Tuning a minibinder against a bacterial nucleotidyltransferase domain

The starting design is a 69-residue minibinder that sits against a bacterial nucleotidyltransferase domain-containing protein, using its second and third helices and the loops leading into them. Every structure here is a model, and every effect on binding is computed from those models rather than measured.

Target sequence: MKSQVKGAEKVPKIALDALTQILRHVQPERVILFGSWARGEAGPDSDLDLLVVLPFEGPRHQVAITLLMALADLPVPKDLIVLRPEEWERDKNLPGTVAYPAAHEGVVIYAT

Starting binder: MTIRERFEYVRDAFRRGEAKRPSPRFLRRMEAAIDSGVIPDDWEDIDDPVLSSLITTLLDALMQLEARQ

Folding the sequences together gives this model.
């Protein structure tokens, strides 16, 4: 018998609300929830940790601030990491990168 | 304004309860990055995803404070 996914990872509503706004502004290949919200351990001041994979040209911070502005109405602090697809593929299995914990402990909430 | 001056402005506003962004975790991480000297003077050219996230979070917090009614 296959082991069941423990506790069937429930995606918090706040993360789905964030995803909705992200999809209104960009067409990502992947959005991953990680950190305390993904583990079900979030408290009142916990950052919503999101990793967004999409192709982009130009400065990373311009894409990231656009997404943070799109999430301005969410009532939690946010920690948004923006990666290119080639960075995600390169780093997802490399310990010490930000992609590694997202790939191994995160919840994929959107993928194309 | 320097990145340090921008950080201190946001931190002080947070301590006064005037900024709801950022989080205590961000404040610790940004202060450590500033104190260790890893943020270059030409921070707009930073392409490191983690440093970019910290700086972007700081800039978002500043824009929220400056946009208040």
């Amino acid at each position: 018998m296959k082991s069941q996914v423990k506790g069937a990872e429930k995606v918090p509503k706040i993360a789905l609300d964030a995803l909705t706004q992200i999809l209104r502004h960009v067409q990502p290949e992947r959005v991953i929830l990680f950190g305390s919200w993904a583990r079900g351990e979030a408290g009142p001041d916990s950052d919503l940790d999101l990793l967004v994979v999409l192709p982009f040209e130009g400065p990373r911070h311009q894409v990231a601030i656009t997404l943070l502005m799109a999430l301005a109405d969410l009532p939690v602090p946010k920690d948004l990491i923006v990666l290119r697809p080639e960075e995600w593929e390169r780093d997802k299995n490399l310990p010490g990168t930000v992609a590694y914990p997202a790939a191994h402990e995160g919840v994929v909430i959107y993928a194309t | 304004m320097t990145i340090r001056e921008r950080f201190e402005y946001v931190r002080d506003a947070f301590r006064r309860g005037e900024a709801k962004r950022p989080s205590p975790r961000f404040l610790r991480r940004m202060e450590a990055a500033i104190d260790s000297g890893v943020i270059p003077d030409d921070w707009e050219d930073i392409d490191d995803p983690v440093l970019s996230s910290l700086i972007t979070t700081l800039l978002d917090a500043l824009m929220q404070l400056e946009a208040r009614q």

On the binder's second helix, Arg25 forms salt bridges with target Asp47, Asp49 and Asp79, and binder Arg29 also pairs with that Asp79. The binder has an Asp47 of its own, in a loop, which pairs with target Arg60 and Arg84. The third helix runs past a target strand and along a nonpolar stretch of target helix made of Ala64, Ile65, Leu68 and Met69.

All mutations are in the binder. Each mutant is compared with its parent, the best design up to that point.

Problem: Is glutamate in place of Asp47 a neutral change for predicted binding?

Solution: No, it is predicted to be highly detrimental. The parent's aspartate bridges to target Arg60 and Arg84, but the mutant cannot be placed on the target with confidence. Since the charge is unchanged, the extra side-chain length is the likely trouble.

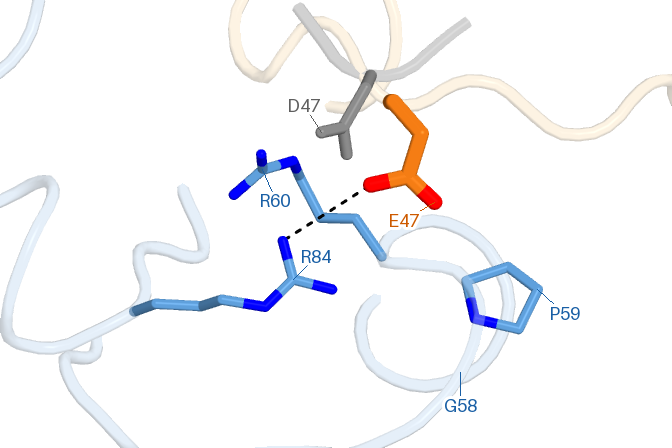
Glutamate in place of binder Asp47, with the old side chain gray, the new one orange, and target residues including Arg60 and Arg84 blue. In every panel, a dashed line is a polar contact in that particular model; the text counts only contacts that most of the models share.

Problem: Would alanine in place of Asp47 be expected to mature affinity?

Solution: No, predicted affinity erodes sharply. The backbone hydrogen bond to target Arg60 survives, but the salt bridges vanish, and binder Met63 loses touch with target Ile65. The backbone alone seems too little to anchor this loop.

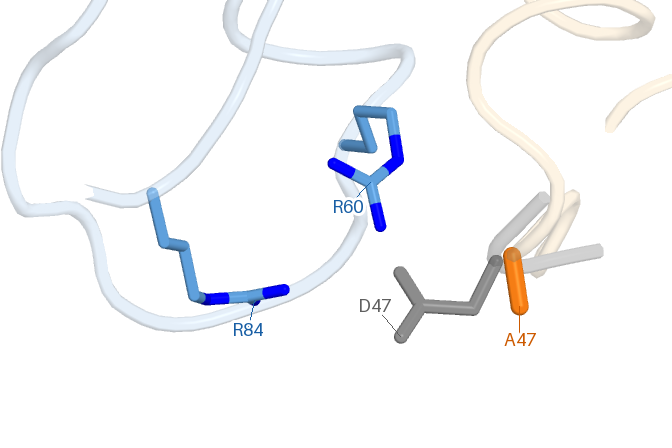
Alanine in place of binder Asp47, with target Arg60 and Arg84.

Problem: Do tyrosine in place of Ser23, histidine in place of Arg25 and valine in place of Gln64 make a better or a worse predicted binder?

Solution: A worse one, as modelled. Tyr23 gives up serine's hydrogen bond to target Asp47 and its contact with target Pro77. His25, shorter and mostly uncharged, still meets target Asp47 but forms no salt bridges. Val64 loses a faint contact with target Ala72. The lost charge is a plausible cause, though the effects cannot be separated.

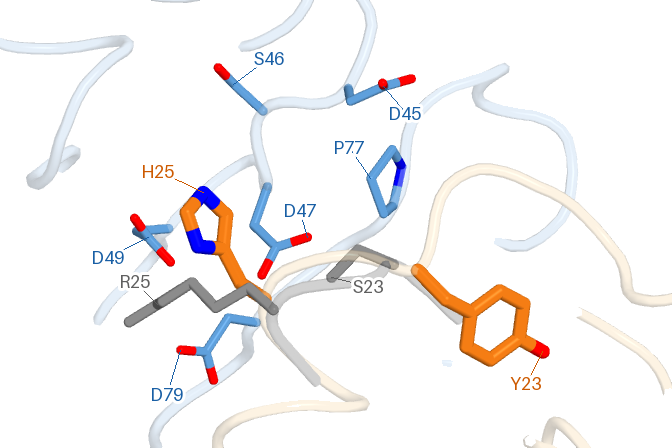
Histidine in place of Arg25 and tyrosine in place of Ser23, with target Asp47, Asp49, Pro77 and Asp79.

Problem: Is asparagine in place of Ser52 neutral as far as computed binding goes?

Solution: Yes, it is predicted to be about neutral. Serine, on the third helix, only grazes target Arg60 and His61. Asparagine rests against both and hydrogen-bonds to the histidine's backbone. The cost of stripping water from its amide may offset that gain, and the parent stays.

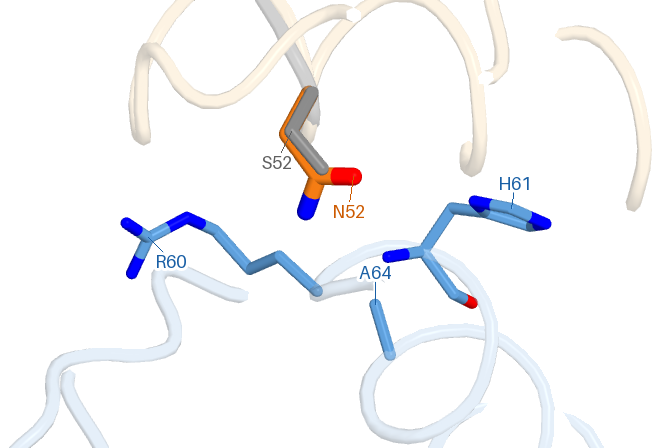
Asparagine in place of Ser52, with target Arg60, His61 and Ala64.

Problem: Would lysine in place of Arg21, proline in place of Asp47 and isoleucine in place of Val50 be predicted to mature affinity?

Solution: No, computed affinity falls steeply. In the parent, Arg21 hydrogen-bonds to the backbone of target Ala72, Asp47 holds the target arginines, and Val50 meets target Val98. The mutant has no reliable bound arrangement. Losing the aspartate could be enough, but the other mutations may contribute.

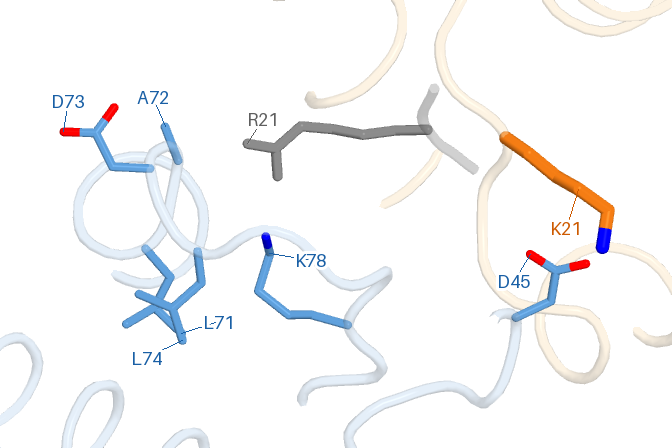
Lysine in place of Arg21, with the mutant overlaid on the parent's pose near target Ala72 and Lys78.

Problem: Does phenylalanine in place of Ser52 give a better or a worse binder in the model?

Solution: A much worse predicted binder. Serine's light contact with target Arg60 and His61 gives way to a complex that cannot be modelled convincingly. Asparagine is tolerated here, so the site probably has some room, but too little for an aromatic ring.

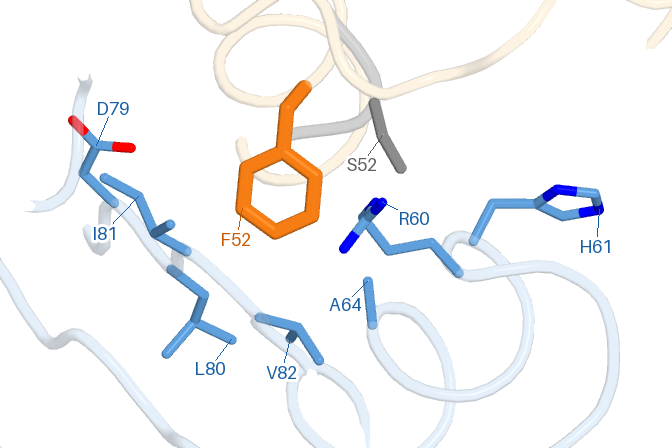
Phenylalanine in place of Ser52, with target Arg60, His61, Ala64 and Asp79 through Val82.

Problem: Is arginine in place of Ser23 expected to be neutral for binding?

Solution: No, the prediction is strongly detrimental. This loop position keeps its contact with target Pro77 but loses the hydrogen bond to target Asp47, and binder Arg25 loses its bridge to target Asp79. Even beside an acidic patch, an added arginine can apparently disturb more than it supplies.

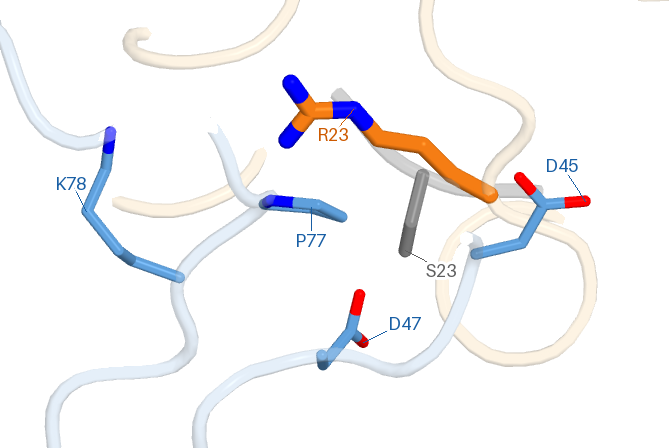
Arginine in place of Ser23, with target Asp45, Asp47, Pro77 and Lys78.

Problem: Would histidine in place of Asp47 count as affinity-maturing in the model?

Solution: No, it erodes predicted affinity. Like alanine, it keeps the backbone hydrogen bond to target Arg60 and forfeits the bridges to target Arg60 and Arg84, again suggesting that the carboxylate matters. The contacts do not explain why histidine costs less than alanine.

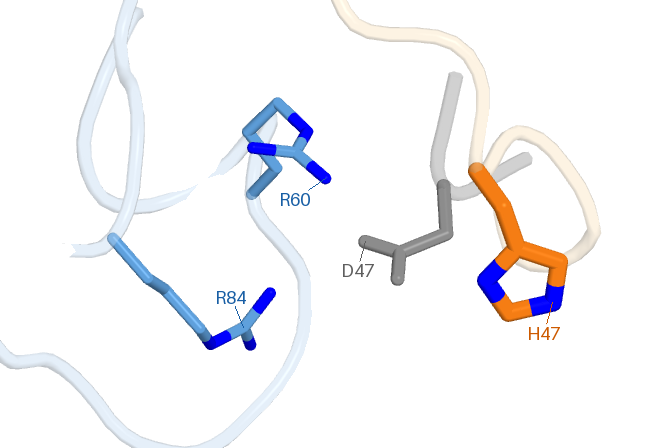
Histidine in place of binder Asp47, with target Arg60 and Arg84.

Problem: With glutamine in place of Glu44, valine in place of Ser53 and glutamate in place of Thr57, is predicted binding better or worse?

Solution: It is predicted to be worse. Val53 has no hydroxyl, and the hydrogen bonds to target Asp79 and the backbone of target Leu80 disappear. Glu57 replaces a marginal contact with a negative charge near that same aspartate, while Gln44 stays peripheral. Binder Ile55 and Leu59 gain packing, but Ser23 loses its contacts and Arg29 its salt bridge. Together, the mutations seem to unsettle the polar side of the interface.

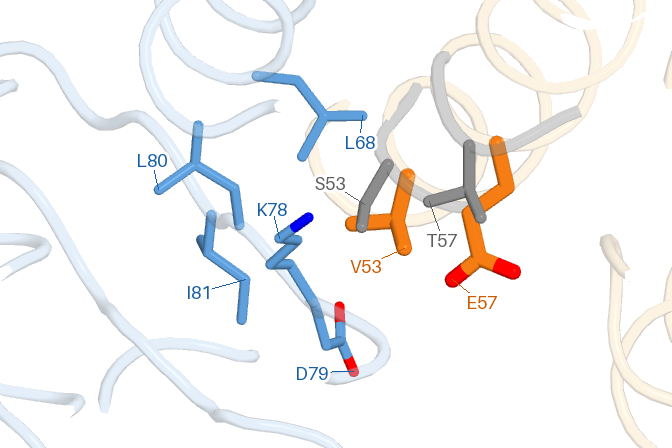
Valine in place of Ser53 and glutamate in place of Thr57, with target Leu68 and Lys78 through Ile81.

Problem: Does asparagine in place of Ser23 leave computed binding unchanged?

Solution: No, it is predicted to be detrimental. The hydrogen bond to target Asp47 remains, but contact with target Pro77 goes, as do binder Arg25's bridges to target Asp49 and Asp79. As with arginine, a larger residue here appears to disturb Arg25.

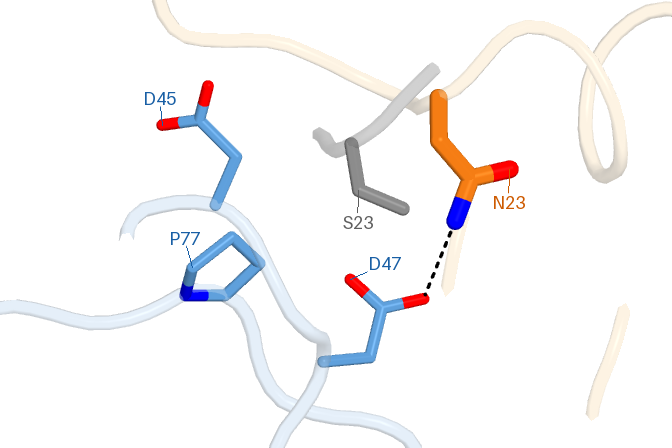
Asparagine in place of Ser23, with target Asp45, Asp47 and Pro77.

Problem: Would valine in place of Pro22 be expected to mature affinity?

Solution: Yes, predicted affinity rises greatly, and this mutant becomes the parent. Proline makes no lasting target contact, and valine only brushes target Pro77. Binder Arg21 also no longer sits close to the like charge of target Lys78. These small differences hardly explain the gain, though releasing proline's backbone constraint may let the loop settle better.

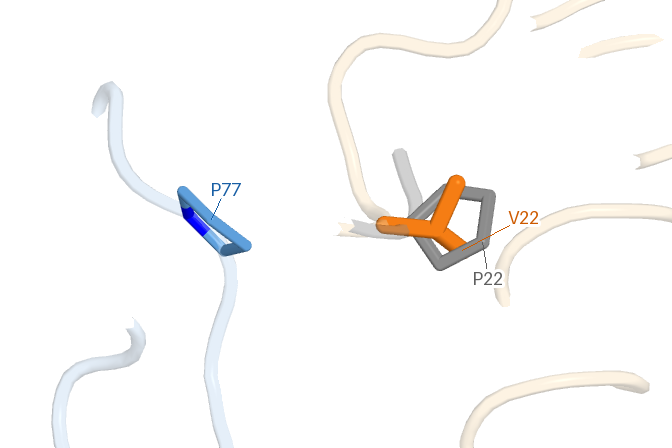
Valine in place of Pro22, with target Pro77.

Problem: Does phenylalanine in place of Val22 make a better or a worse predicted binder?

Solution: A far worse one, by the calculation. The ring skims target Pro77 just as valine does, while binder Arg21, Pro24 and Met63 lose contact with target Ala72, Asp45 and Ile65, respectively. Its bulk may shift the loop without adding useful packing.

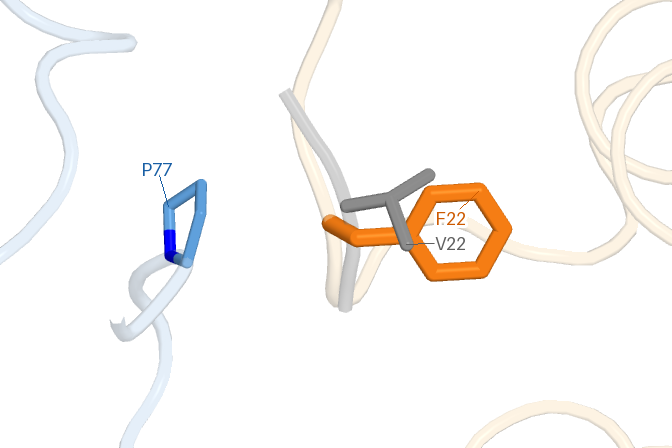
Phenylalanine in place of Val22, with target Pro77.

Problem: Are methionine in place of Lys20, leucine in place of Val22 and leucine in place of Arg25 together neutral for modelled binding?

Solution: No, they are predicted to be detrimental. Met20 loses a slight contact with target Pro77, Leu22 keeps one, and binder Arg21 leaves target Ala72. Leu25 cannot form arginine's salt bridges to the target aspartates. That is the most obvious chemical loss, although this mutant does not isolate it.

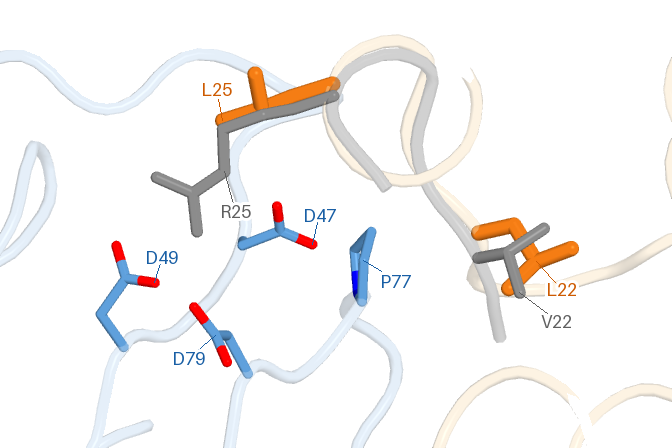
Leucine in place of both Arg25 and Val22, with target Asp47, Asp49, Pro77 and Asp79.

Problem: Would alanine in place of Asp47, glutamate in place of Asp48 and threonine in place of Asp60 mature computed affinity?

Solution: No, predicted affinity erodes. Ala47 again lacks the bridges to target Arg60 and Arg84, and Glu48 loses a glancing contact with the former. Thr60 keeps target Leu68 and adds Met69, while binder Arg21 moves from target Ala72 to Leu74 and Pro75, near the like charge of Lys78. The additions apparently do not repay the missing salt bridges.

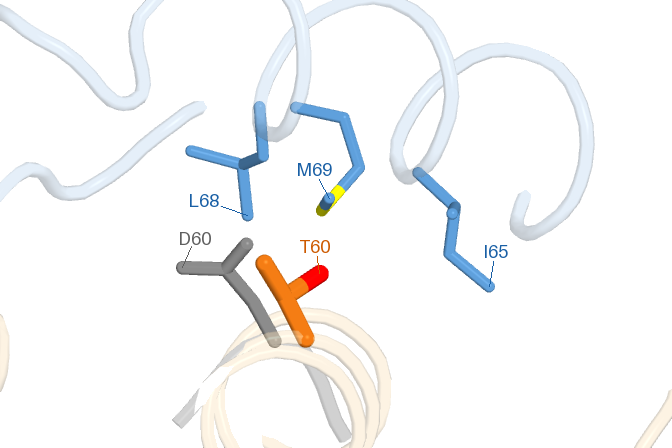
Threonine in place of binder Asp60, with target Ile65, Leu68 and Met69.

Problem: Is the binder expected to be better or worse with phenylalanine in place of Asp60?

Solution: Neither; predicted binding stays comparable, and the parent is kept. Aspartate lies against target Leu68, whereas the ring also reaches target Ile65, Met69 and Ala72. That suits a nonpolar surface, but binder Arg21 again shifts toward target Lys78, where repulsion may offset the benefit.

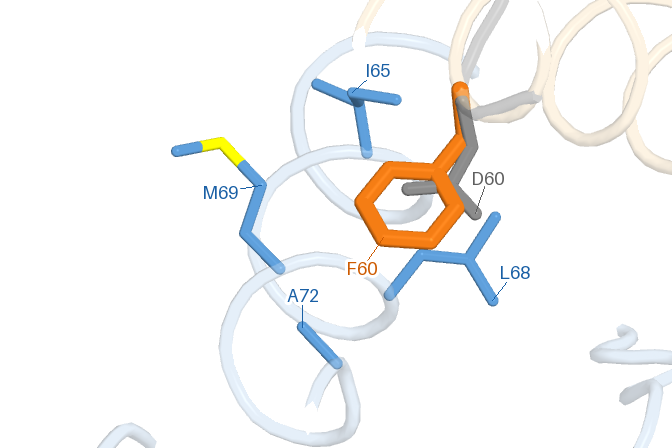
Phenylalanine in place of binder Asp60, with target Ile65, Leu68, Met69 and Ala72.

Problem: In the parent carrying Val22, is asparagine in place of Ser52 neutral for predicted binding?

Solution: Yes, it is computed to be neutral and is not carried forward. It again firms up serine's light contacts with target Arg60 and His61 and bonds to the histidine's backbone. Added contacts need not mean stronger predicted binding.

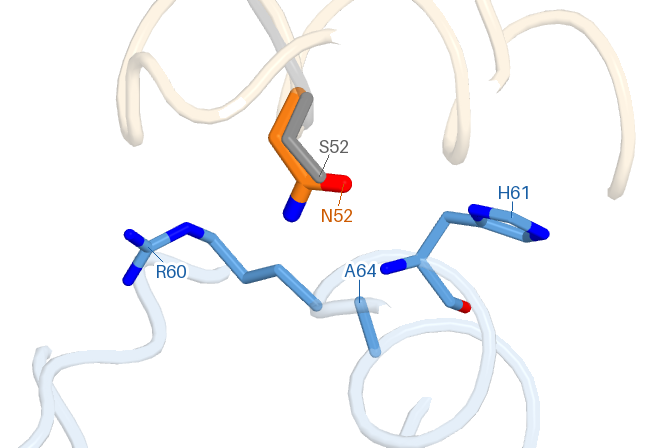
Asparagine in place of Ser52, beside target Arg60, His61 and Ala64.

Problem: Would serine in place of Arg21, alanine in place of Thr56 and phenylalanine in place of Asp60 be predicted to mature affinity?

Solution: Yes, computed affinity improves, and all three pass into the new parent. Ser21 trades arginine's contact with target Ala72 for a light touch on target Pro77 and Lys78. Thr56 meets target Ala64, Ile65 and Leu68, whereas Ala56 meets target His61 and Ala64. Phe60 covers target Leu68 and Met69, binder Ser52 closes on target Arg60 and His61, and binder Ile55 also reaches that histidine.

Phe60 alone is predicted to be neutral, so the gain seems to need at least one companion. Alanine may let the helix sit closer, and serine may avoid repulsion from target Lys78.

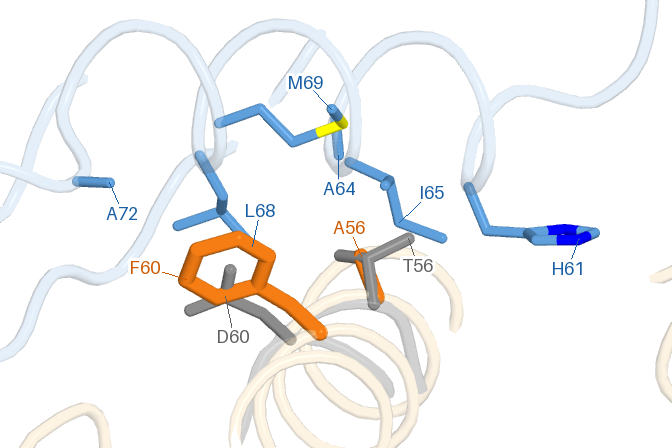
Alanine in place of Thr56 and phenylalanine in place of Asp60, with target His61, Ala64, Leu68 and Met69.

Problem: Do alanine in place of Arg25, tyrosine in place of Asp47 and asparagine in place of Ala56 yield a better or a worse modelled binder?

Solution: A much worse predicted binder. Ala25 and Tyr47 give up their salt bridges, although Tyr47 keeps the backbone bond to target Arg60 and adds a hydrogen bond to target Arg90. Asn56 retains alanine's partners, but binder Pro49 comes away from target Arg60, and binder Ser52 from target Arg60 and His61. Weakening both charged regions at once is a likely explanation.

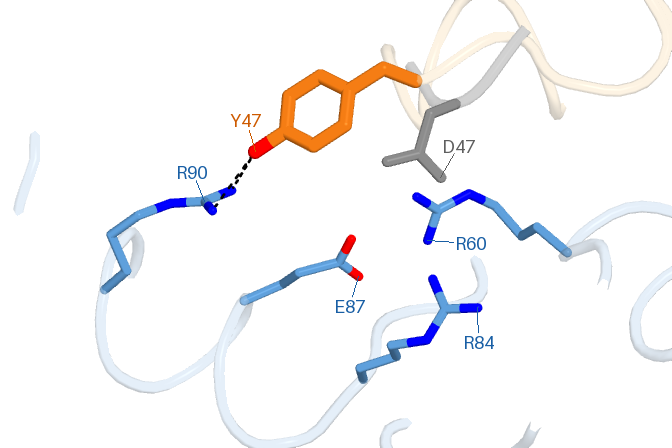
Tyrosine in place of binder Asp47, with target Arg60, Arg84, Glu87 and Arg90.

The best design in the series carries serine in place of Arg21, valine in place of Pro22, alanine in place of Thr56 and phenylalanine in place of Asp60. It is predicted to bind far better than the start, and its interface is modelled with confidence.

Final binder: MTIRERFEYVRDAFRRGEAKSVSPRFLRRMEAAIDSGVIPDDWEDIDDPVLSSLIATLLFALMQLEARQ

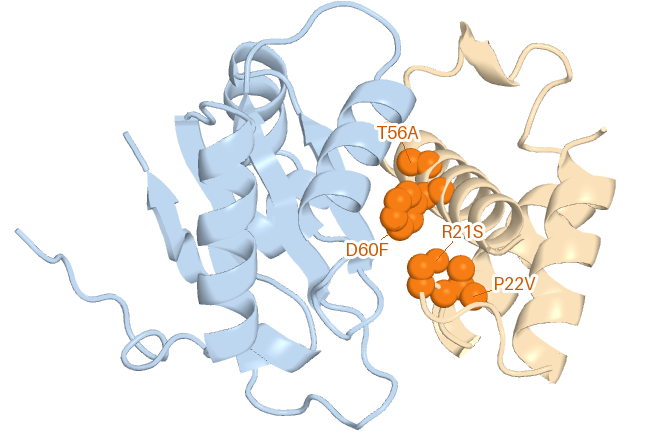
The whole final complex, with the target pale blue, the binder pale orange and the side chains that differ from the start as orange spheres.

Against this target, the predictions favor matching both charged patches. Binder position 47 calls for aspartate facing target Arg60 and Arg84, and even glutamate is a poor substitute. Binder Arg25 and Arg29 complement the target's aspartates, with Ser23 and Ser53 supplying hydrogen bonds from small side chains. The evidence is most direct for binder Asp47 and Ser23, since Arg25 and Ser53 change only in combinations and Arg29 is never varied.

Around those anchors, the models favor valine at binder position 22, serine or asparagine at 52, and the combination of Ser21, Ala56 and Phe60. The third helix then presents nonpolar side chains, including Ile55, Leu59 and Met63, to the target helix from His61 to Met69. The predictions argue against phenylalanine at 22 or 52, larger residues at 23, and giving up salt bridges in exchange for extra contact elsewhere.